User: The target is a DUF3820 family protein from bacteria, and the binder is a nanobody. Numbering simply runs sequentially along each chain.

Target sequence: MQENGLNPQLLKDLVKMQMPFGKYKGRILCDLPVSYLEWFDAKGYPDGKLGMLLQTMHVIKINGLEDLLKPLKR

Starting nanobody: QVQLQESGGGLVQAGGSLRLSCAASGRTSSIKIMGWFRQAPGTEREFVAAIIWFVGLPYYADSVKGRFTISIDKAKNTVYLQMNSLKPEDTAVYYCAANSRVSTPYYYDYWGQGTQVTVSS

Here is the predicted structure of the unmutated complex.
Amino acid sequence: MQENGLNPQLLKDLVKMQMPFGKYKGRILCDLPVSYLEWFDAKGYPDGKLGMLLQTMHVIKINGLEDLLKPLKR
Amino acid sequence: QVQLQESGGGLVQAGGSLRLSCAASGRTSSIKIMGWFRQAPGTEREFVAAIIWFVGLPYYADSVKGRFTISIDKAKNTVYLQMNSLKPEDTAVYYCAANSRVSTPYYYDYWGQGTQVTVSS
Repeated sequence: MQENGLNPQLLKDLVKMQMPFGKYKGRILCDLPVSYLEWFDAKGYPDGKLGMLLQTMHVIKINGLEDLLKPLKR
Repeated sequence: QVQLQESGGGLVQAGGSLRLSCAASGRTSSIKIMGWFRQAPGTEREFVAAIIWFVGLPYYADSVKGRFTISIDKAKNTVYLQMNSLKPEDTAVYYCAANSRVSTPYYYDYWGQGTQVTVSS
């Protein structure tokens, strides 16, 4: 049985990728304010990879899981 | 709406292993976290393990770290809990849970009916 789901590149993108547009253009995704992520959650996330990453960051912040990202920030 | 169905529970001797499965059906595209909780008689339901759906990032209660492993198969909308080195104190009903709306920390809006795990000494 093959285990699926962990994507190391997507995890690294959370701590490396910059927001490509909007009020916080240029800010690293994991540093976006929770209020901005909540706005996306209410209005809808972008399609594709960016939307998945923003949803993931919202989940991480609202559940107090940011420590899980520390090993990736090197 | 999302439906969750657990399987794989049973009776096992201490030191043994079990693998629980939880299949999700319905509007599964909204799932952000899936996880496992457990409840022994007379106790509060307690967190066991969860996985952040889109990136596959797992996290665990301290009591199970190193013994339990959570994983997902996105193609099957299924989460697994591999439980190794089982102890009598792991005896509980294990519930699968899903979070599709993150409006309150640690909130899970969908739950399975539970599967019994009994670890005999």

What does the site look like?

Model: It is mostly a greasy surface made by helices, with the target's L10, L11, L14, M52, L53, V59, I60, I62, L65, L68 and L69 supplying the hydrophobic side chains. Polar groups such as D41, Q55, H58 and N63 are mixed in, and a loop from N4 to N7 runs along one edge. Every structure and every binding outcome discussed here is computed, not measured.

User: How does the starting nanobody sit on it?

Model: CDR2 covers much of the surface. The binder's I52 rests against V59 and I60, F54 against M52 and Q55, L57 against L11 and L68, and Y59 against L65 and L68. V55 sits over L10, L11 and T56, and its backbone pairs with N7, while the backbones of G56 and I72 pair with G5 and N4. From CDR1, K32 and I33 touch V59. In CDR3, V102 lies on H58, V59 and I62, P105 meets I62, and Y106 holds N63. This design is the first parent.

User: The first step is G56N, in CDR2. Is this mutation favourable or unfavourable for binding?

Model: Unfavourable, by prediction, so the parent is unchanged. G56 has no side chain, and its backbone pairs with the backbone of the target's G5. With N56 the model finds no reliable placement for the binder, so the new contacts can't be read. A likely reason is that asparagine adds bulk where glycine has none, close to the target's loop.

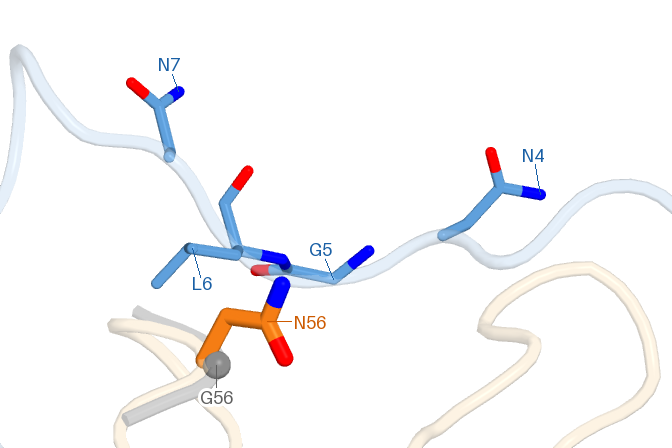
The G56N mutation near target residues N4, G5, L6 and N7, with the old side chain in gray, the new one in orange and the target in blue. Here and below, any dashes link polar atoms that lie close in one sampled model; the discussion ignores those that don't recur across predictions.

User: Next is L57F, one position along. Keep, cut or indifferent?

Model: Cut; binding is predicted to worsen. In the parent, L57 nestles against the target's L11 and L68. F57 is still hydrophobic, but the modelled complex no longer settles into a dependable arrangement. The larger, flat aromatic ring probably doesn't fit the space that leucine fills.

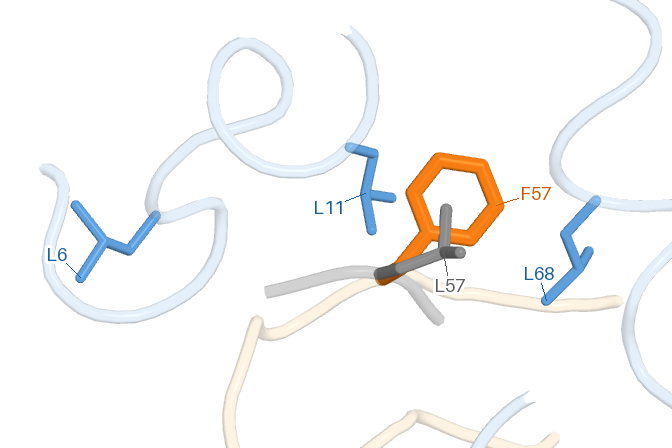
The L57F mutation beside target residues L6, L11 and L68.

User: Now T104Y, in CDR3. Would swapping the parent for this variant improve the hit against the target?

Model: Yes, a predicted improvement, and Y104 joins the parent. The contacts don't explain it, though. Neither T104 nor Y104 holds a steady contact with the target. Elsewhere, F54 picks up L10 but lets go of Q55, and I52 loses V59. The gain is best taken as an unexplained prediction.

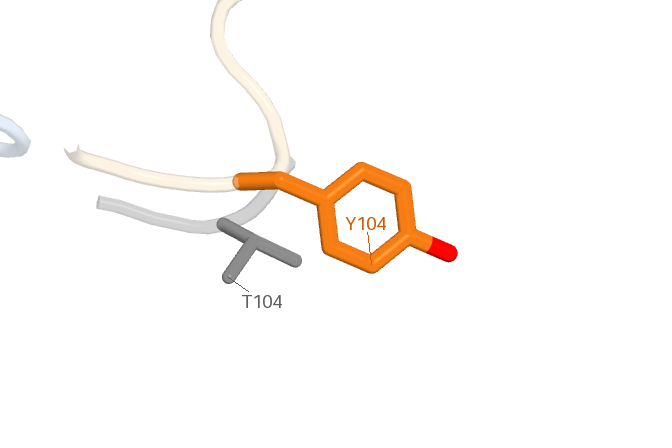
The T104Y mutation in CDR3, with no target residue close enough to be drawn.

User: With Y104 in place, the next step is V102I. What is the expected binding outcome relative to the parent?

Model: Likely improved relative to the parent, so I102 is carried forward too. V102 touches the target's H58, V59 and I62. I102 keeps H58 and V59, gives up I62, and adds Y45 and Q55. The neighbouring S103 also gains a hydrogen bond to D41. Isoleucine is slightly larger than valine and just as hydrophobic, which may let it cover more of this mixed patch.

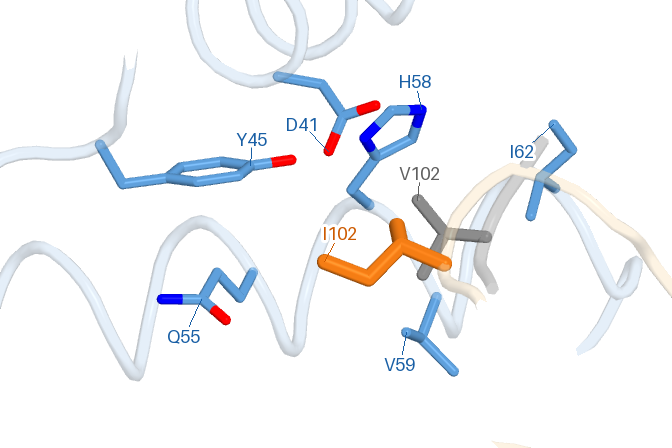
The V102I mutation among target residues D41, Y45, Q55, H58, V59 and I62.

User: Then Y106G, further along CDR3. What does it do to the affinity of the binder for the target?

Model: Affinity is predicted to decrease, and Y106 stays. The tyrosine's side chain hydrogen-bonds to the backbone of the target's N63 and packs against that residue, while its own backbone makes another hydrogen bond to N63. G106 keeps only the backbone bond. K32 gains Q55, but I102 loses Y45 and Q55, and S103 loses D41. In this version of the loop, removing the side chain probably costs more than it frees.

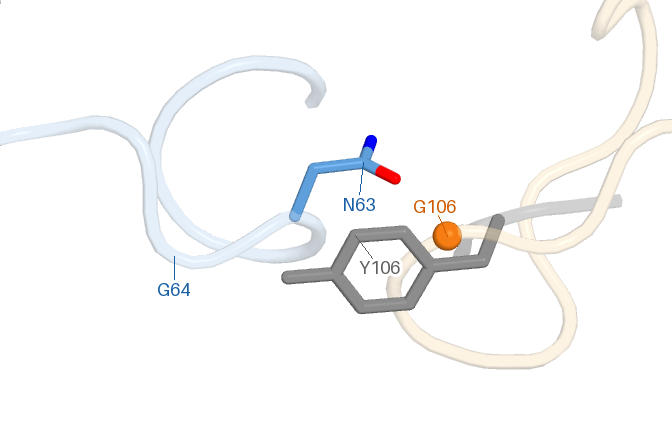
The Y106G mutation near target residues N63 and G64.

User: At the start of CDR3, take N99Q. Favourable or unfavourable?

Model: Neither; it looks neutral in the prediction, and the parent keeps N99. N99 makes no steady contact, whereas Q99, with its longer side chain, hydrogen-bonds to the target's N63. Against that, K32 loses a hydrogen bond to Q55, and I102 loses Y45 and Q55. The new bond and the lost contacts may roughly cancel.

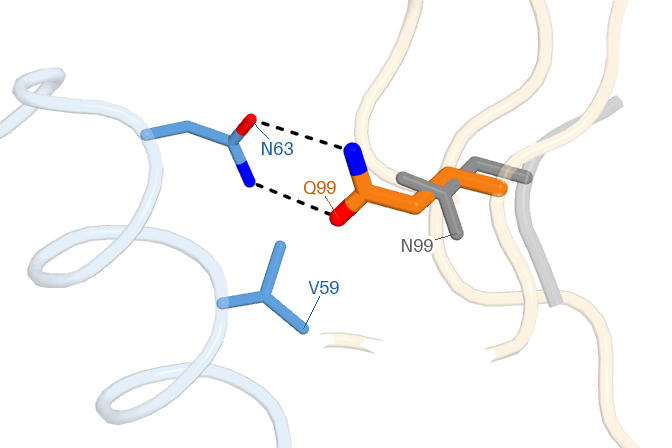
The N99Q mutation near target residues V59 and N63.

User: The next step makes four mutations at once: N99Q, Y104S, P105S and Y106G. Keep, cut or indifferent?

Model: Keep; binding is predicted to improve, and all four enter the parent. Q99 again hydrogen-bonds to the target's N63. The other three contacts get lighter: S104 and S105 only graze I62, where P105 had packed against I62 and N63, and G106 just brushes I62 and N63 in place of the tyrosine's fuller hold. I102 also loses Y45, and S103 loses D41.

User: So which mutation deserves the credit?

Model: None can be singled out. N99Q alone is predicted to be flat and Y106G alone harmful, so neither accounts for the gain by itself, and the two serines are not tested separately. The contact list, which mostly shrinks, doesn't explain the result either.

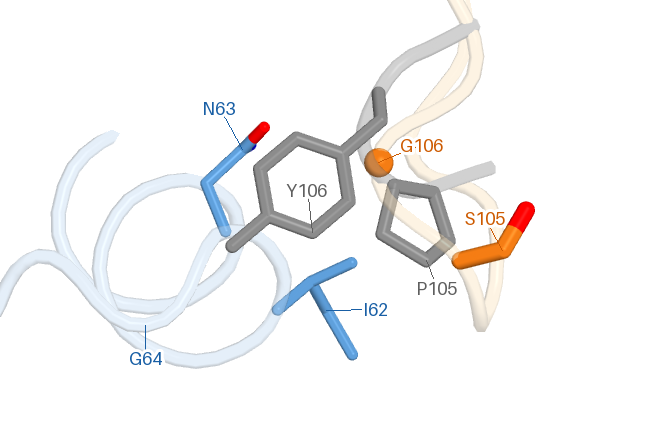
The Y106G and P105S mutations, from the four-mutation step, near target residues I62, N63 and G64.

User: From this new parent, the next step combines I52V, L57I, Y59F and S103N. Would the swap improve the hit?

Model: No, a large predicted setback, and the parent stands. In the parent, I52 sits on the target's I60 and L65, L57 on L11 and L68, and Y59 on L65 and L68, while S103 only skims I62. The variant has no trustworthy modelled placement. Three of the changes are modest swaps at hydrophobic contacts, so together they may disturb a closely matched surface, but the blame can't be divided.

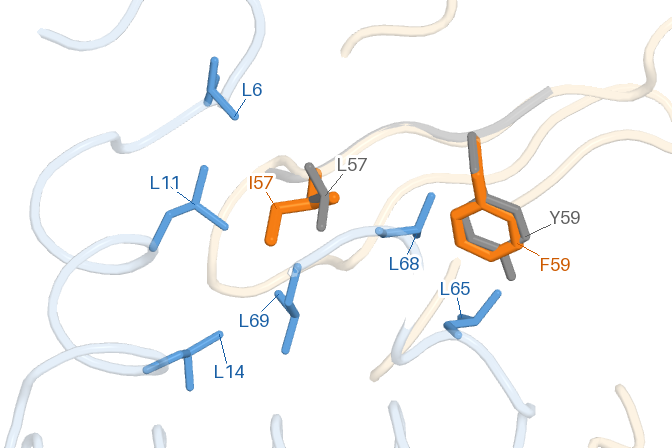
The L57I and Y59F mutations, from the four-mutation step, near target residues L11, L14, L65, L68 and L69.

User: Another combination: I33Y, F54R, V55L and L57I. What is the expected outcome relative to the parent?

Model: Likely far worse than the parent, which is kept. I33 touches the target's V59, F54 lies on L10, M52 and L53, and L57 on L11 and L68. V55 covers L10, L11 and T56 while its backbone pairs with N7. No believable pose emerges for the variant. F54R puts a positive charge where an aromatic ring met three hydrophobic residues, a plausible contributor, though the step doesn't isolate it.

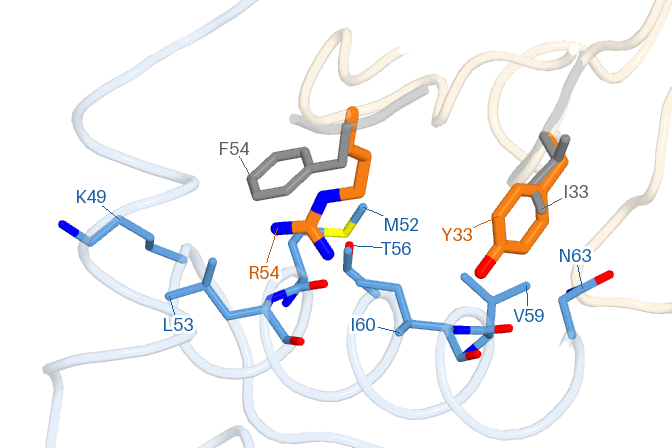
The I33Y and F54R mutations, from the four-mutation step, near target residues M52, L53, V59 and I60.

User: Now K32H, I52M, Y59G and I102H together. What is the effect on affinity?

Model: Affinity is predicted to fall sharply, so none of these is adopted. K32 contacts the target's Q55 and V59, I52 contacts I60 and L65, Y59 contacts L65 and L68, and I102 contacts Q55 and H58. The model can't place the variant with any certainty. Y59G strips away a whole side chain from the leucines and I102H swaps a greasy group for a more polar one; either could hurt, but they are tested only as a set.

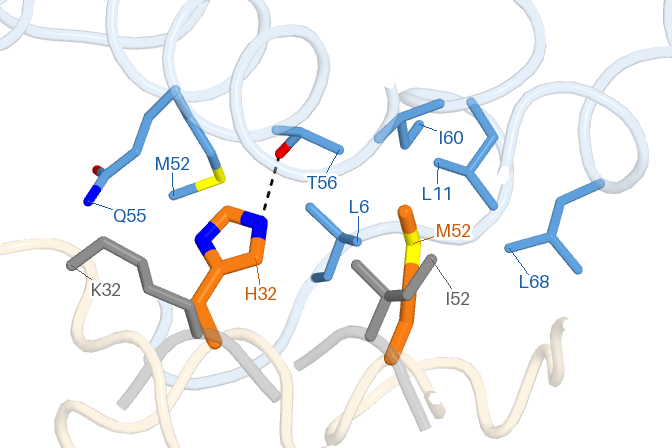
The I52M and K32H mutations, from the four-mutation step, near target residues M52, Q55, T56, I60 and L68.

User: Next, F54Y, Y59D, I102V and S103F. Favourable or unfavourable?

Model: Strongly unfavourable, by prediction, and the parent holds. F54 covers the target's L10, M52 and L53, Y59 meets L65 and L68, I102 meets Q55 and H58, and S103 grazes I62. Again the variant yields no pose worth interpreting. Y59D would set a negative charge against two leucines, a likely mismatch, but the other three changes could share the cost.

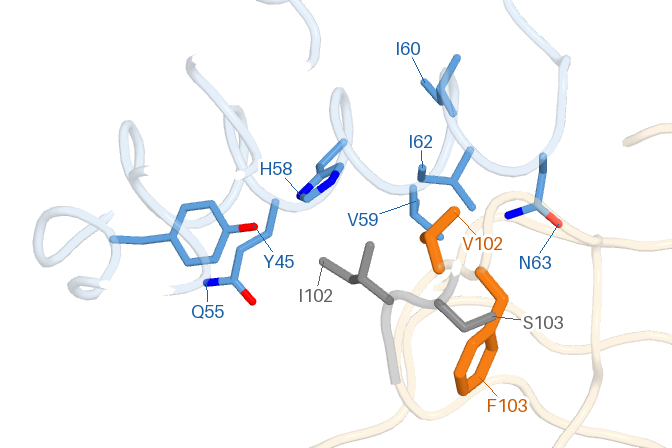
The I102V and S103F mutations, from the four-mutation step, near target residues Y45, Q55, H58, V59 and I62.

User: What about I52T, F54A, S103G and G106Q? Keep, cut or indifferent?

Model: Cut; binding is predicted to worsen greatly. T52 merely brushes the target's T56 and V59, having lost I60 and L65, and A54 retains M52 but not L10 or L53. G103 still grazes I62, and Q106 skims N63 and L65. The binder shifts, V55 loses its backbone pairing with N7, and the framework residues S71 and I72 lose N4 and G5. K32 gains a salt bridge with D41, V55 gains M52 and L57 gains I60, yet the prediction still drops. The smaller side chains at 52 and 54 probably leave hydrophobic surface uncovered, although the step can't separate them.

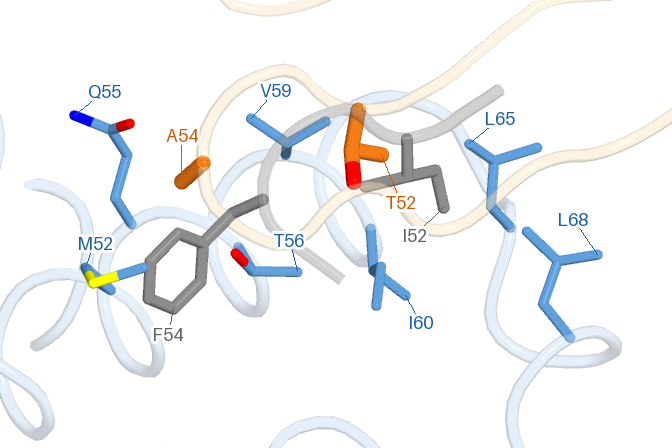
The F54A and I52T mutations, from the four-mutation step, near target residues M52, Q55, V59, I60 and L65.

User: And I33V, F54V, L57I and S104G as a set? Would that swap improve the hit?

Model: No, another large predicted setback; the parent remains. V33 still touches the target's V59. V54 keeps M52 and gains Q55 but loses L10 and L53, while I57 keeps L11 and loses L68. G104 grazes E38 as well as I62. The binder moves, I52 trades I60 and L65 for V59, and V55 loses its pairing with N7. K32 gains a salt bridge with D41, and G106 gains a backbone pairing with I62. Reduced hydrophobic coverage is a reasonable suspect, with no single mutation identified.

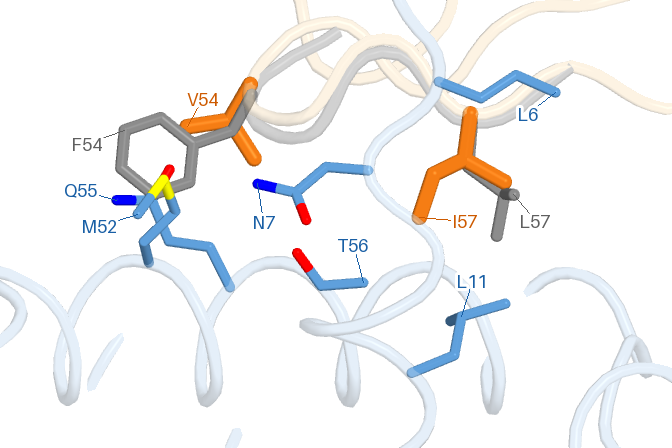
The F54V and L57I mutations, from the four-mutation step, near target residues L6, N7, L11, M52 and Q55.

User: Back to a single change in CDR2: P58S. What is the expected outcome relative to the parent?

Model: Likely far worse than the parent, so P58 stays. P58 only grazes the target's L6, and S58 grazes E3 and N4 instead. The larger changes are next door: the binder shifts, I52 swaps L65 for V59, and F54 gains Q55 but loses L10 and L53. The damage probably comes through those neighbours more than through position 58's own slight contact.

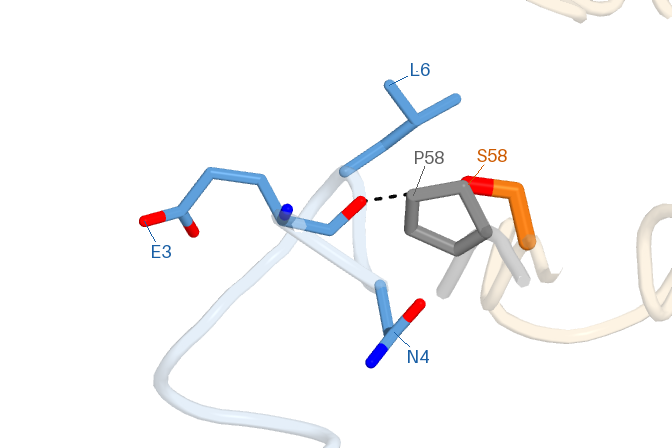
The P58S mutation near target residues E3, N4 and L6.

User: Position 57 again, this time L57Q. How does affinity respond?

Model: Affinity is predicted to drop steeply, and L57 is retained. Q57 still reaches the target's L11 but loses L68. Nearby, I52 loses both I60 and L65, and F54 exchanges L10 for Q55. Glutamine is polar, so it is probably a poor partner for a pair of leucines.

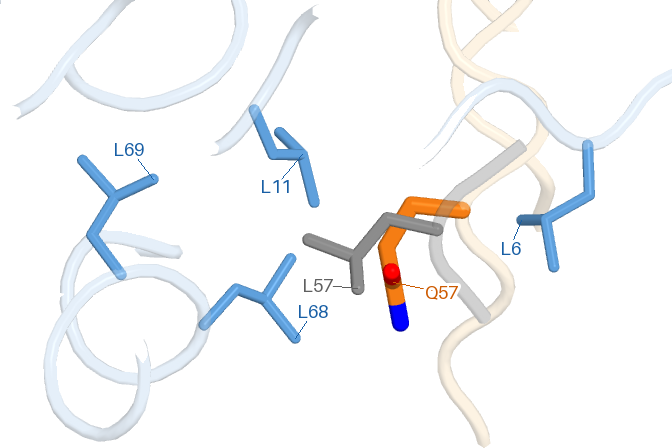
The L57Q mutation near target residues L6, L11, L68 and L69.

User: In CDR1, consider I33M. Favourable or unfavourable?

Model: Strongly unfavourable, by prediction, so I33 is kept. M33 still rests on the target's V59, as I33 does. The binder shifts, I52 gains V59, and F54 loses L53. These changes look small beside so large a predicted drop, so the contacts leave it mostly unexplained.

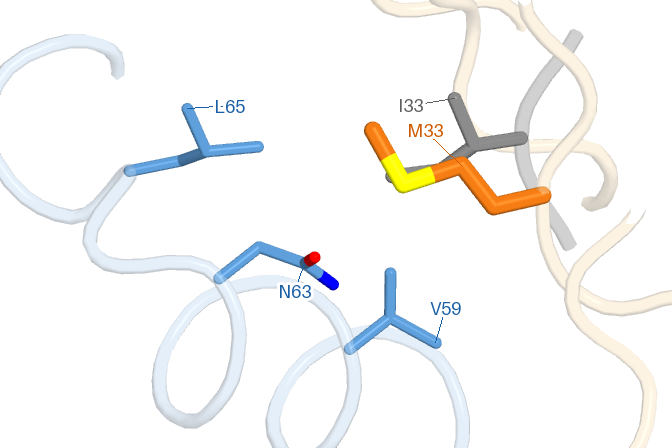
The I33M mutation near target residues V59, N63 and L65.

User: Now I52Y, in CDR2. Keep, cut or indifferent?

Model: Cut; binding is predicted to be far weaker. I52 fits against the target's I60 and L65, and with Y52 the modelled complex loses any dependable arrangement. Tyrosine is much larger and carries a polar hydroxyl, so it probably can't occupy isoleucine's place.

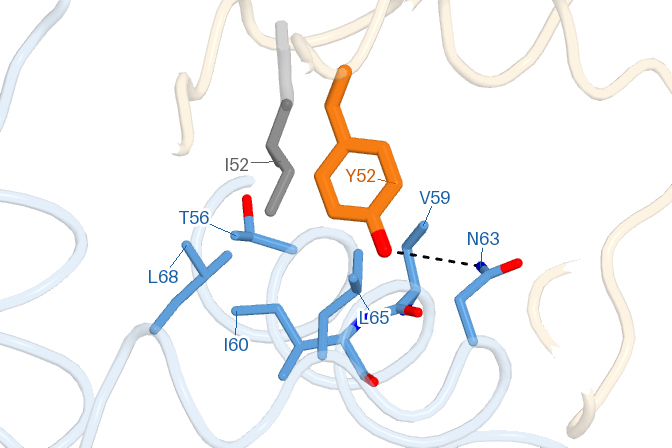
The I52Y mutation near target residues V59, I60, N63, L65 and L68.

User: And the opposite extreme at that position, I52G? Would it improve the hit?

Model: No, a large predicted setback, and I52 stays. Glycine has no side chain to set against the target's I60 and L65, and here too the model gives no placement to trust. Losing that hydrophobic contact is the likely problem.

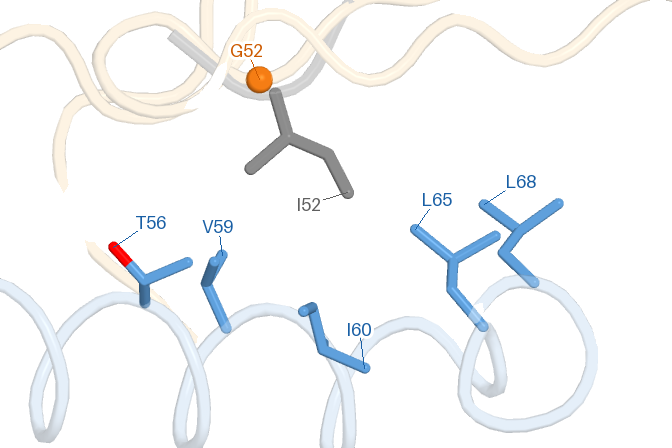
The I52G mutation near target residues T56, V59, I60, L65 and L68.

User: Where does that leave the overall best?

Model: It is the parent set by the four-mutation CDR3 step. It differs from the starting nanobody by N99Q, V102I, T104S, P105S and Y106G, and it is predicted to bind far better than that start. The modelled interface earns only moderate confidence, and whether the design really binds is unknown.

Best design: QVQLQESGGGLVQAGGSLRLSCAASGRTSSIKIMGWFRQAPGTEREFVAAIIWFVGLPYYADSVKGRFTISIDKAKNTVYLQMNSLKPEDTAVYYCAAQSRISSSGYYDYWGQGTQVTVSS

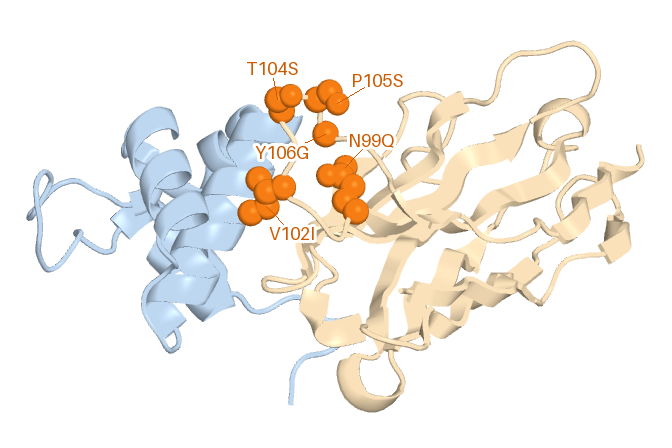
The whole complex, with the target in pale blue, the binder in pale orange, and the side chains that differ from the starting design as orange spheres.

User: So what does this target want from a binder?

Model: The predictions favor a hydrophobic CDR2 closely matched to the helices. Position 52 wants a mid-sized greasy side chain: isoleucine suits I60 and L65, while tyrosine and glycine each fail alone. Position 57 wants leucine against L11 and L68, since phenylalanine and glutamine each do worse. In CDR1, I33 is best left alone, as even methionine is predicted to be costly. G56 and P58 also look worth keeping, despite P58's slight contact.

User: And the positions tested only in combinations?

Model: Those lessons are softer. F54 covers L10, M52 and L53, and Y59 covers L65 and L68; every set that changes either one is predicted to do far worse, but other mutations always come along. Keeping a large aromatic at both is the cautious choice. V55 also seems worth preserving for its backbone pairing with N7.

User: What about CDR3, and what should be avoided?

Model: At 102, isoleucine is predicted to beat valine beside Q55 and H58. Q99 offers N63 a hydrogen bond, but its benefit shows only alongside S104, S105 and G106, so that group is best treated as a unit. What to avoid is charged, strongly polar or missing side chains facing the leucine-rich surface, and extra bulk at 52, 56 or 57. A new salt bridge to D41 is no safe trade for that coverage: both sets that gain one are still predicted to bind far worse.